Designing an antibody Fv against a DUF7768 domain

The target is a DUF7768 domain-containing protein from Actinomycetes.

Target sequence: MHPAEALFDTKPLVFTAHAAESAYLRERICAFVLGEGAVPVNPFMSLGYFLYGLAEKDLIRSANNNLVMRCDELWVFGERSDGVDVEVSFAQNSGIPIRWFEMDHYGEAITERAEPRSQPTSPLRPEI

Starting Fv, numbered sequentially along each chain: VH: EVHLLESGGNLVQPGGSLRLSCAASGFTFSNYFMSWVRQAPGKGLEWVSGVVPLKGRTDYADAVKGRFTITRDNSKNTLYLQMNSLRAEDTAIYYCAKLEFLEKGFVFDSWGQGTLVTVSS VL: DIQMTQSPSSLSASVGDRVTITCQASQDIDKNLAWYQQKPGKAPELRIYDASTLQTGVPSRFSGSGSGTDFTFTISSLQPEDIATYYCQQTYKLPRTFGPGTKVDIK

In silico complex, binder last:
């Protein structure tokens, strides 16, 4: 018997939205989601950096929208960005609940907060 | 070249049922959010119901929850609205509308001509 | 739910006049606002999205502005073909909500 055969319970699927600048924290973000009793779907784990040019960017954006639309919830970590705002808009328009989190540089202090303003502060946005 | 054509509007008594259809062409139907929006005579626009692409999640205005059901048949490029337990206040022109994502928001970028539903005794 | 209001409910103006319609949202919606034009007997048509961006093919006499909760739609020089009811709509979240409309007539 493989160890995974006995390990199943129903959990919500959570899209982990964060700016590309926070992608270095993606494993810690996913660990946090697991610790909260949910299953993380992180775009930088599956589609990160536009697969380094191995697929057309619009296919990757489409796949990302597919991931958002198939999740039960969307959790936003850190600062908003244009890419995050697209994901938020899809969730808001699809009846997908959104939760907002702030985090430190190390991803060790992740705490829930109220929705931040959407105004971008950086001219460079390498987005999925 | 987007074309949306509603049908099935009729006169019906209170408590009755109707099914509206919207035939869609000129775009890849299965990729788009679709909605029904109604307009009572002499009144404003009221969103009724929407369905998302892919998973078929549906949403309803409070006024129609439990009475109306939106469905889509992607193989026939057709949107449906099943309306049960109809009331006089459901009297309206019912528009089929396609949503487009533009600049962070979903907007109704294409509308059908509407089909009239009249609920009276 | 986000409630939308509009002012005025109706207006009459002469050809060439500047027409201004306002729209207010019950909460901050950033720039997530669209404007629709519905001519008599016709379906609505999208004119402005993202508060200020004109849809393709819309005459330049139409403009929109605002962010947050207060929004403005302007026709700089009213033309006879602009007789319509104008609706704002928040594009921020469900449920999708419209303003009550502003009827614009020519004197």
């Amino acid at each position: 018997m493989h160890p995974a055969e006995a390990l199943f319970d129903t959990k919500p699927l959570v899209f982990t939205a964060h700016a590309a600048e926070s992608a270095y924290l993606r494993e810690r973000i996913c660990a946090f989601v697991l610790g909260e009793g949910a299953v993380p779907v992180n775009p930088f784990m599956s589609l990160g950096y536009f697969l380094y040019g191995l697929a057309e960017k619009d296919l990757i954006r489409s796949a990302n929208n597919n991931l958002v639309m198939r999740c039960d919830e969307l959790w936003v970590f850190g600062e908003r960005s244009d890419g995050v705002d697209v994901e938020v808009s899809f969730a808001q328009n699809s009846g997908i609940p959104i939760r907002w989190f702030e985090m430190d540089h190390y991803g060790e202090a992740i705490t829930e907060r109220a929705e931040p303003r959407s105004q971008p502060t950086s001219p460079l946005r390498p987005e999925i | 070249e987007v074309h949306l054509l509603e049908s099935g509007g009729n006169l019906v008594q209170p408590g009755g049922s109707l099914r509206l259809s919207c035939a869609a062409s000129g775009f890849t139907f299965s990729n788009y959010f679709m909605s029904w929006v109604r307009q009572a005579p002499g009144k404003g626009l009221e969103w009724v119901s929407g369905v998302v692409p892919l998973k078929g999640r549906t949403d309803y205005a409070d006024a129609v929850k439990g009475r109306f059901t939106i469905t889509r048949d992607n193989s026939k490029n057709t949107l449906y609205l099943q309306m049960n337990s109809l009331r006089a206040e459901d009297t309206a022109i019912y528009y089929c509308a396609k949503l487009e994502f533009l600049e962070k928001g979903f907007v109704f970028d294409s509308w059908g001509q509407g089909t009239l539903v009249t609920v009276s005794s | 739910d986000i409630q939308m209001t509009q002012s005025p409910s109706s207006l009459s103006a002469s050809v060439g006049d500047r027409v201004t319609i306002t729209c207010q949202a019950s909460q901050d919606i950033d720039k997530n606002l669209a404007w629709y034009q519905q001519k008599p007997g016709k379906a609505p048509e999208l004119r402005i999205y993202d508060a200020s961006t004109l849809q393709t093919g819309v005459p330049s006499r139409f403009s929109g502005s605002g962010s947050g909760t207060d929004f403005t739609f302007t026709i700089s020089s009213l033309q006879p073909e602009d007789i319509a009811t104008y609706y704002c709509q928040q594009t921020y979240k469900l449920p999708r909500t419209f303003g009550p409309g502003t009827k614009v007539d020519i004197k």

Every structure and binding effect described here is predicted by computation, not measured.

1. What happens with VH Phe108Met, VL Lys93Arg and VL Leu94Val? Phe108 has no steady contact, Lys93 touches target Gln92, and Leu94 hydrogen-bonds to that residue's backbone while touching target Asn93 and Ser94. The variant is a poorer predicted binder than the start and has no reliable placement. The contacts do not reveal which change is responsible.

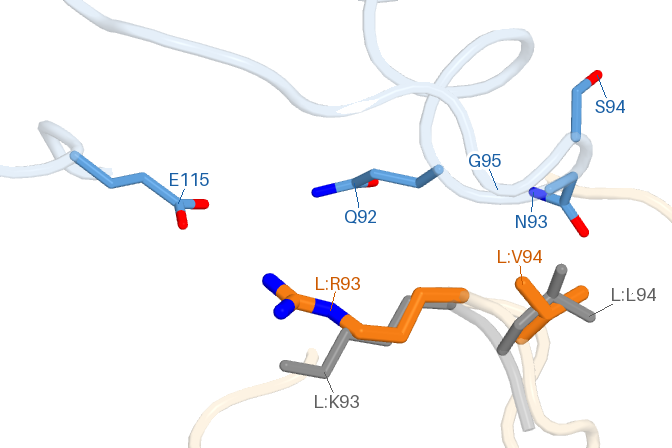
VL Leu94Val and Lys93Arg near target Gln92, Asn93 and Glu115, with old side chains gray, new ones orange and target residues blue. Throughout, dashed lines are the polar contacts of just the one model drawn; the description keeps to bonds found in a majority of the models.

2. How do VH Phe33Tyr, VH Arg57Ser and VL Leu94Phe fare? Phe33 rests against target Met69, Phe90 and Asn93, Arg57 hydrogen-bonds to the target's Cys71 backbone and touches its Ile96, and Leu94 meets target Gln92 through Ser94. Together they are predicted to weaken binding greatly, leaving the docking uncertain. Serine is probably too short to replace arginine, and the added bulk elsewhere may not fit.

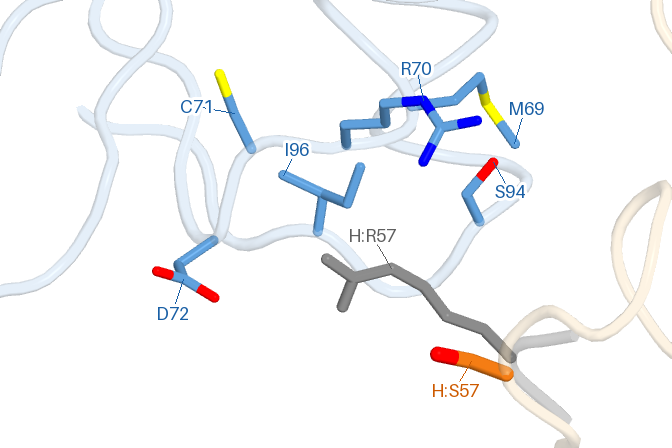
VH Arg57Ser near target Cys71 and Ile96, with the variant overlaid on the earlier pose.

3. What about VH Phe33Met, VH Leu54Val and VL Arg96Ile? Phe33 and Leu54 share target Met69, Leu54 also reaches target Asn66, and Arg96 hydrogen-bonds to both backbone and side chain of target Asn93. This variant is far inferior by the score, with no dependable binding geometry. Isoleucine's side chain cannot donate hydrogen bonds, one plausible cause among several.

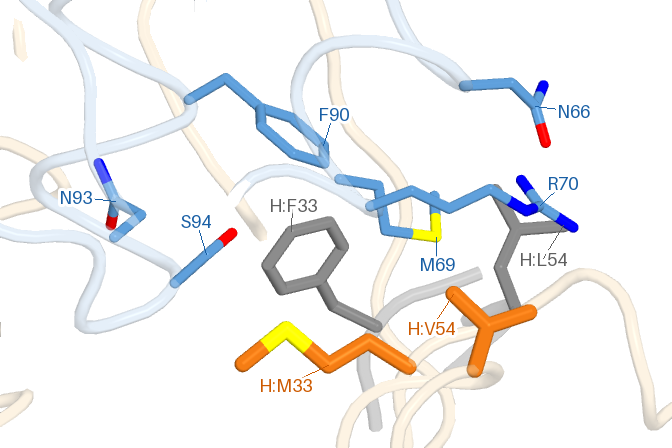
VH Phe33Met and Leu54Val near target Asn66, Met69 and Phe90.

4. Suppose VH Leu54Val accompanies VH Phe33Glu, again changing two residues that lie on target Met69? The pair is predicted to destabilize the complex severely, and no clear arrangement emerges. A carboxylate probably suits target Met69 and Phe90 badly, though the shorter valine may contribute.

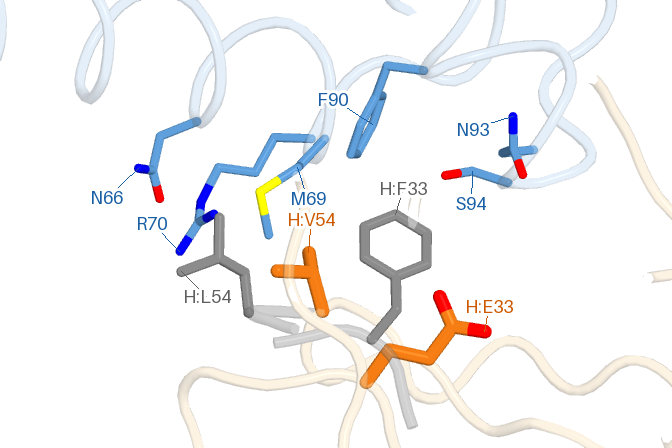
VH Leu54Val and Phe33Glu near target Asn66, Met69 and Phe90.

5. What follows from VH Arg57Met, VH Phe106Met and VL Tyr92His? Arg57 bonds to target Cys71, Phe106 lies against target Phe90 and Asn93, and Tyr92 hydrogen-bonds to target Gln92 and Glu115. They are predicted to diminish binding sharply, and the Fv cannot be placed with confidence. Methionine keeps much of arginine's length but lacks its polar tip, which may matter.

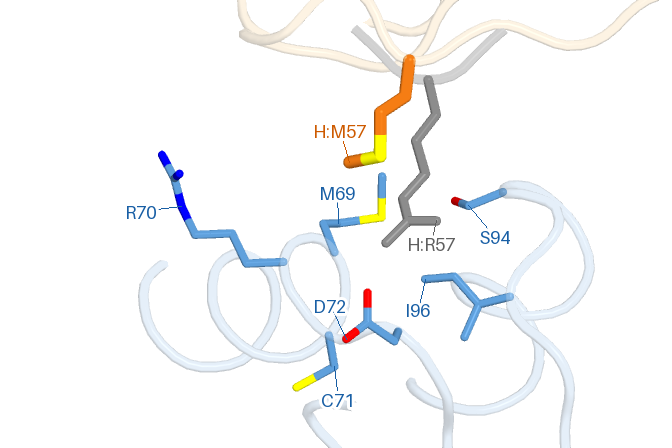
VH Arg57Met near target Cys71 and Ile96, with the variant overlaid on the earlier pose.

6. What do VH Val52Gly and VH Phe106Leu do? Val52 touches target Met69 and Ser94, and Phe106 touches target Phe90 and Asn93. Predicted binding is about level, so the start remains the running best. Gly52 has no steady partner, and Leu106 keeps only target Asn93. VH Phe33, Leu54 and Lys55 each lose a contact, but the VL Thr91 backbone gains a hydrogen bond to target Asn93, perhaps compensating.

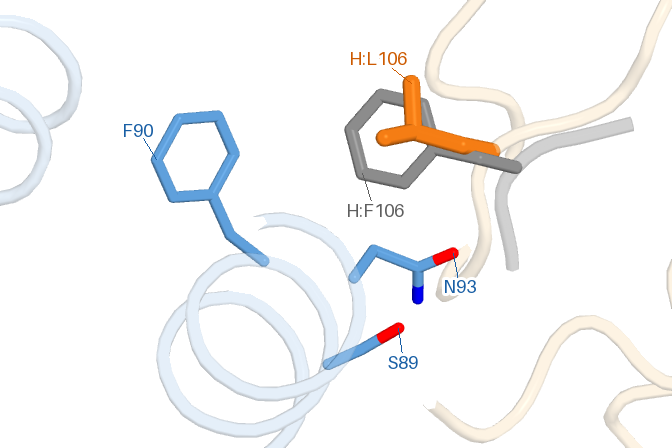
VH Phe106Leu beside target Ser89, Phe90 and Asn93.

7. How about VH Arg57Lys with VL Tyr92Arg? The arginine bonds to the target's Cys71 backbone, the tyrosine to its Gln92 and Glu115. The result is a much poorer predicted binder without a settled position. Positive charge alone may not suffice at VH 57, or the tyrosine ring may be missed.

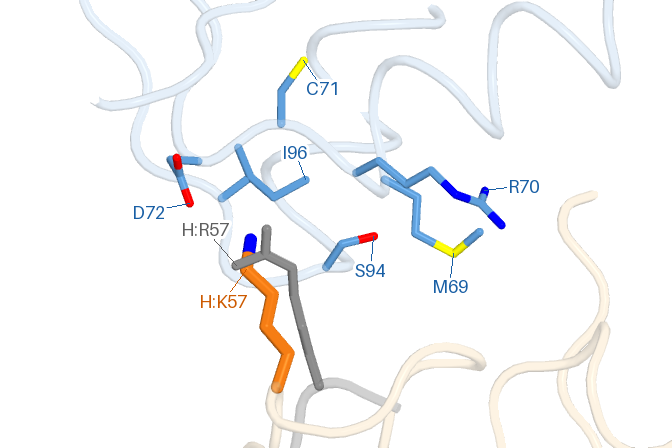
VH Arg57Lys near target Cys71, Asp72 and Ile96.

8. Where do VH Pro53Ser and VH Phe101Val lead? Pro53 only grazes target Met69, while Phe101 spans target Val86, Ser89 and Phe90. The pair is predicted to strengthen binding and joins the running best. Ser53 still grazes target Met69, and Val101 keeps only target Phe90. VH Glu103 gains a salt bridge to target Arg61, VH Lys104 leans on target Ser89, and the VH Gly105 backbone hydrogen-bonds to that serine, although VH Val52 and Leu54 lose contacts. The smaller valine may let its loop settle against the target's helix, but the serine could also help.

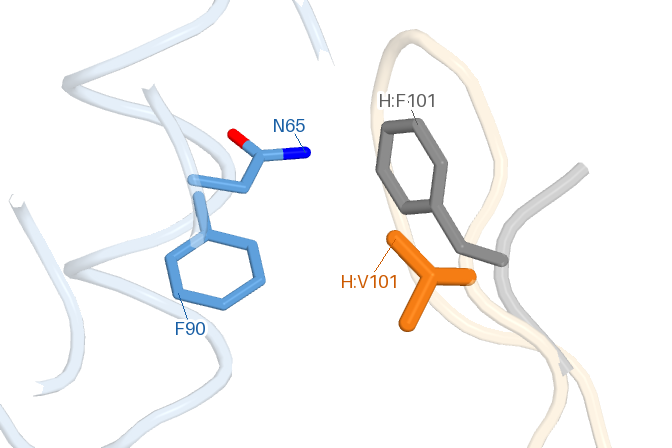
VH Phe101Val near target Asn65 and Phe90, with the old binder overlaid on the new pose.

9. Now what of VH Phe106Tyr, VL Tyr92Phe and VL Arg96Glu? All three old residues meet target Asn93, with Phe106 also on target Phe90 and Tyr92 on target Gln92. The variant is far inferior by the score, and its orientation is unresolved. Replacing arginine's hydrogen-bond donors with acceptors is a likely culprit, though moving a hydroxyl may matter too.

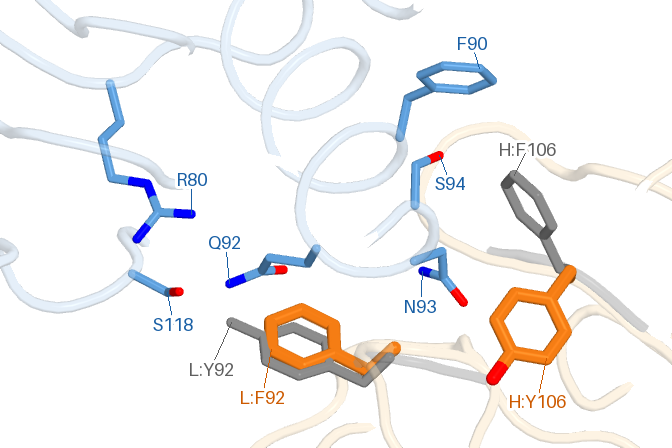
VL Tyr92Phe and VH Phe106Tyr near target Phe90, Gln92 and Asn93, with the variant overlaid on the earlier pose.

10. What if VH Ser53Phe and VH Val101Trp replace the residues that brush target Met69 and touch target Phe90, respectively? They are predicted to destabilize the complex greatly, yielding no trustworthy docking. Either ring could crowd the interface, and crowding at VH 101 would agree with the earlier gain when that residue shrank.

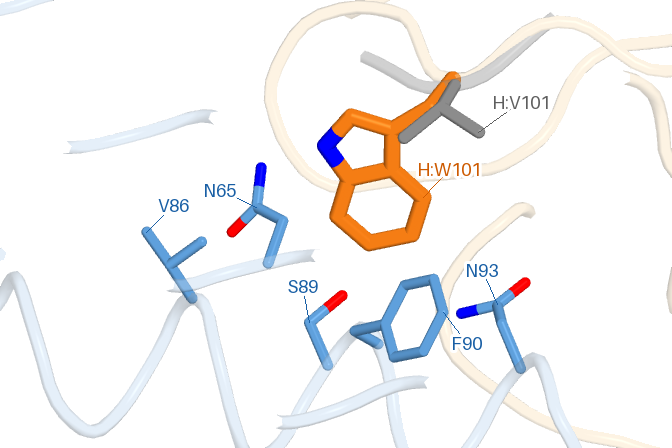
VH Val101Trp near target Val86, Ser89 and Phe90.

11. What does swapping basic residues, VL Lys93Arg and VL Arg96Lys, bring? Lys93 touches target Gln92, and Arg96 hydrogen-bonds to target Asn93. The swap is predicted to weaken binding greatly, leaving the placement doubtful. Charge is conserved, so shape probably matters: lysine may fail to bridge the asparagine's backbone and side chain as arginine's broad tip does.

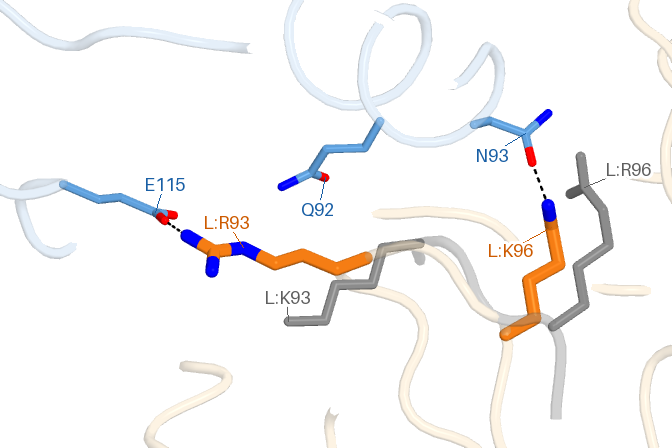
VL Lys93Arg and Arg96Lys near target Gln92, Asn93 and Glu115.

12. How do VH Ser53Thr and VH Arg57Tyr compare? Ser53 skims target Met69, while Arg57 now bonds to the backbone of target Met69 and Cys71 and touches target Ile96. The variant is a far poorer predicted binder with no well-defined fit. A rigid tyrosine probably cannot reproduce those bonds, though threonine's effect is not separated.

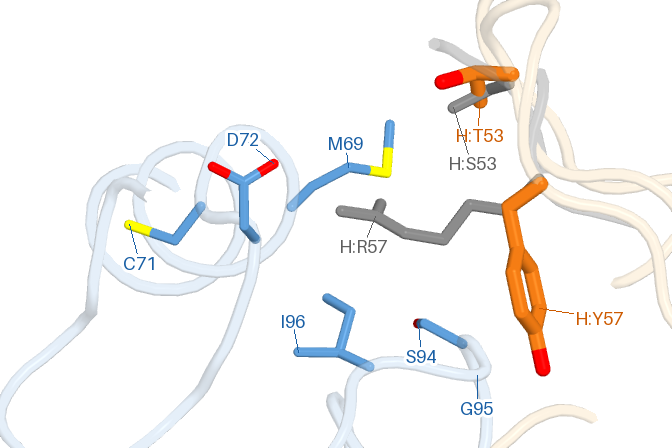
VH Arg57Tyr and Ser53Thr near target Met69, Cys71 and Ile96, with the variant overlaid on the earlier pose.

13. What happens when VL Lys93Arg and VL Leu94Val come with VH Val52Ala? Lys93 touches target Gln92, Leu94 meets target Gln92 and Asn93, and Val52 hardly reaches target Ser94. The trio is predicted to boost binding and is carried forward. Arg93 adds a salt bridge to target Glu115, Val94 preserves leucine's contacts, Ala52 rests on target Met69, and the VH Phe106 backbone gains a hydrogen bond to target Asn93. These additions plausibly explain the gain. They also cast suspicion on VH Phe108Met in the first variant, although the background has since changed.

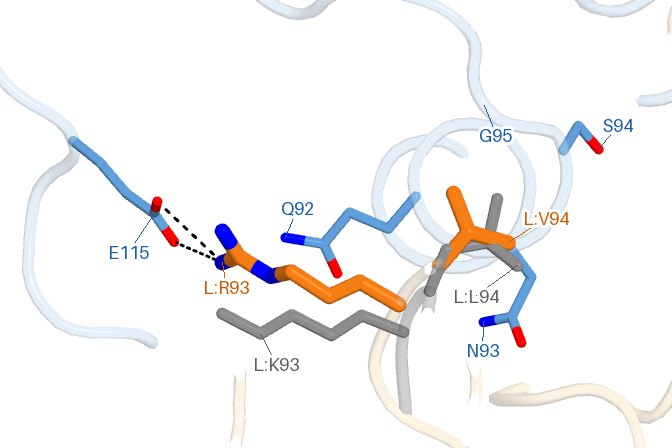
VL Leu94Val and Lys93Arg near target Gln92, Asn93 and Glu115.

14. What comes of VH Arg57Lys with VH Phe106Ser? Arg57 holds target Cys71 and Ile96, and Phe106 covers target Phe90 and Asn93. The changes are predicted to diminish binding steeply, and no convincing complex forms. Lysine may again substitute poorly, while serine offers little to cover an aromatic ring.

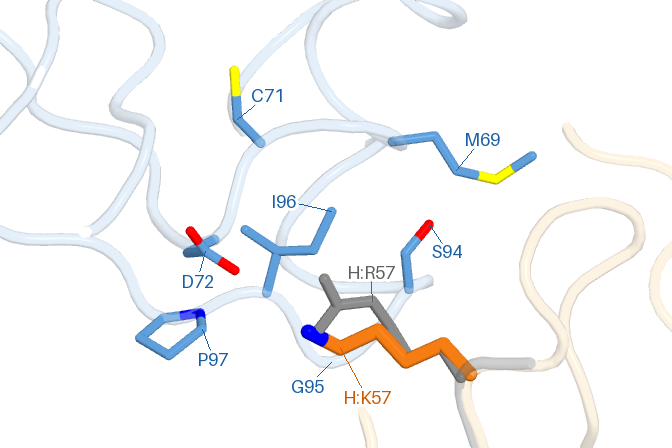
VH Arg57Lys near target Cys71 and Ile96, with the variant overlaid on the earlier pose.

15. And two leucines, VH Lys104Leu and VH Phe106Leu? Lys104 lies along target Asp85 and Ser89, and Phe106 against target Phe90 and Asn93. This variant is far inferior by the score and lacks a reliable orientation. Since Leu106 was tolerated in an earlier setting, suspicion falls on losing the lysine beside an acidic target residue.

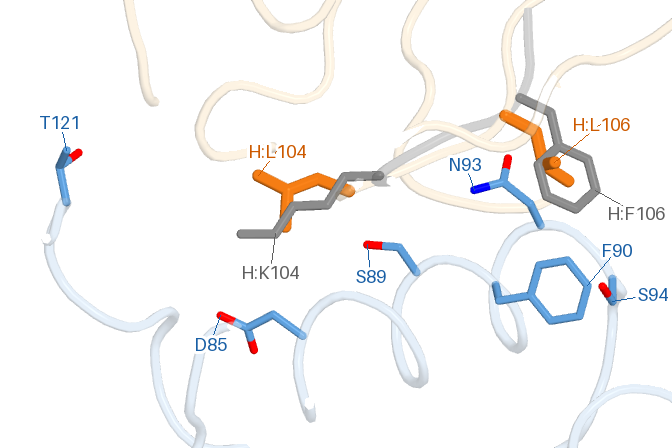
VH Phe106Leu and Lys104Leu near target Asp85, Ser89, Phe90 and Asn93.

16. What results from VH Arg57Met, VH Gly105Asn and VL Arg96His? The old residues hydrogen-bond to target Cys71, Ser89 and Asn93, respectively. The combination is predicted to destabilize the complex severely, with the docking left unclear. Both arginine tips vanish, and a side chain at VH 105 may obstruct its backbone bond, so any change could be responsible.

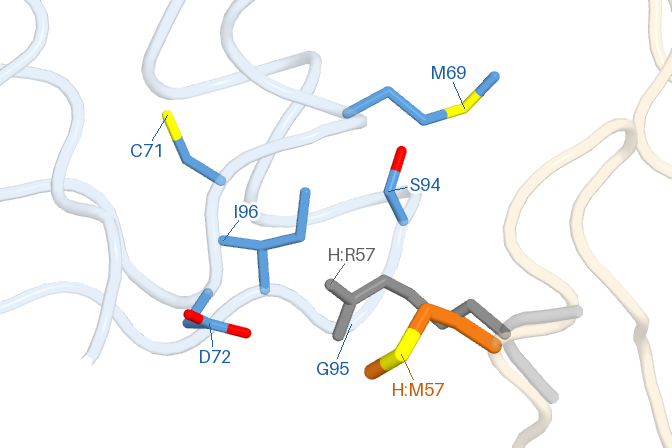
VH Arg57Met near target Cys71 and Ile96, with the variant overlaid on the earlier pose.

17. How do VH Asp59Leu and VL Asn32Ser fare? Asp59 just skirts target Ser94 and Gly95, and Asn32 makes no lasting contact. The variant is superior by the score and becomes the running best. Leu59 settles against target Ser94, while Ser32 remains without a steady partner. Trading a poorly partnered charge for nonpolar contact may help, though an indirect effect of the serine is possible.

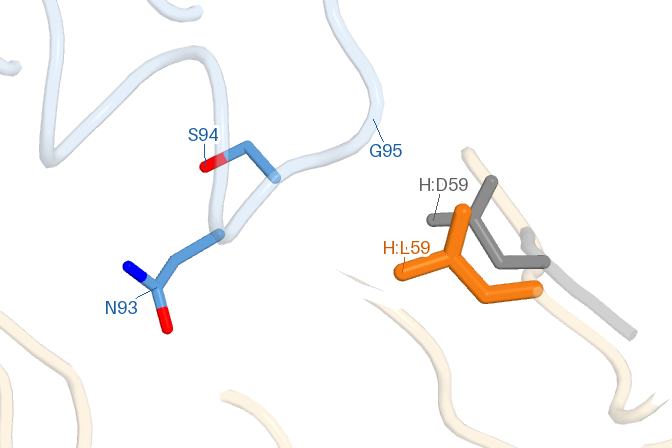
VH Asp59Leu beside target Asn93, Ser94 and Gly95.

The best design overall carries VH Val52Ala, Pro53Ser, Asp59Leu and Phe101Val with VL Asn32Ser, Lys93Arg and Leu94Val. It is a far better predicted binder than the start, with a confidently modelled interface.

Final sequence: VH: EVHLLESGGNLVQPGGSLRLSCAASGFTFSNYFMSWVRQAPGKGLEWVSGVASLKGRTLYADAVKGRFTITRDNSKNTLYLQMNSLRAEDTAIYYCAKLEVLEKGFVFDSWGQGTLVTVSS VL: DIQMTQSPSSLSASVGDRVTITCQASQDIDKSLAWYQQKPGKAPELRIYDASTLQTGVPSRFSGSGSGTDFTFTISSLQPEDIATYYCQQTYRVPRTFGPGTKVDIK

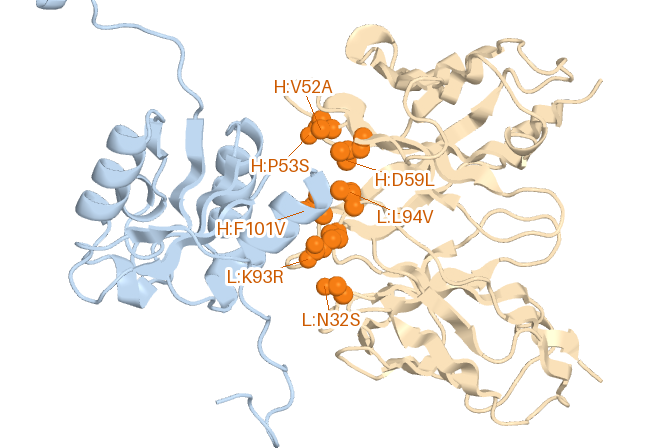
The final complex, with the target pale blue, the binder pale orange and side chains that differ from the start as orange spheres.

What does this target want? The predictions favor surrounding its Gln92 and Asn93 with hydrogen bonds from the backbone of VL Thr91, Tyr92, Val94 and VH Phe106, and from the side chain of VL Arg96. They favor arginine at VH 57 for the target's Cys71 backbone, with VH Lys55 bonding to the neighboring Arg70 backbone. Nonpolar side chains suit target Met69, Phe90 and Ser94: phenylalanine at VH 33 and 106, leucine at VH 54 and 59, and compact residues at VH 52 and 101. Charges belong opposite their complements, with VH Glu103 at target Arg61, VH Lys104 near target Asp85 and VL Arg93 at target Glu115, while VH Gly105 offers its backbone to target Ser89.

The predictions disfavor replacing VH Arg57 or VL Arg96, even with lysine, as well as altering VH Phe33 or putting large rings at VH 53 and 101 together. Every variant combines changes, so these preferences for individual positions remain inferences.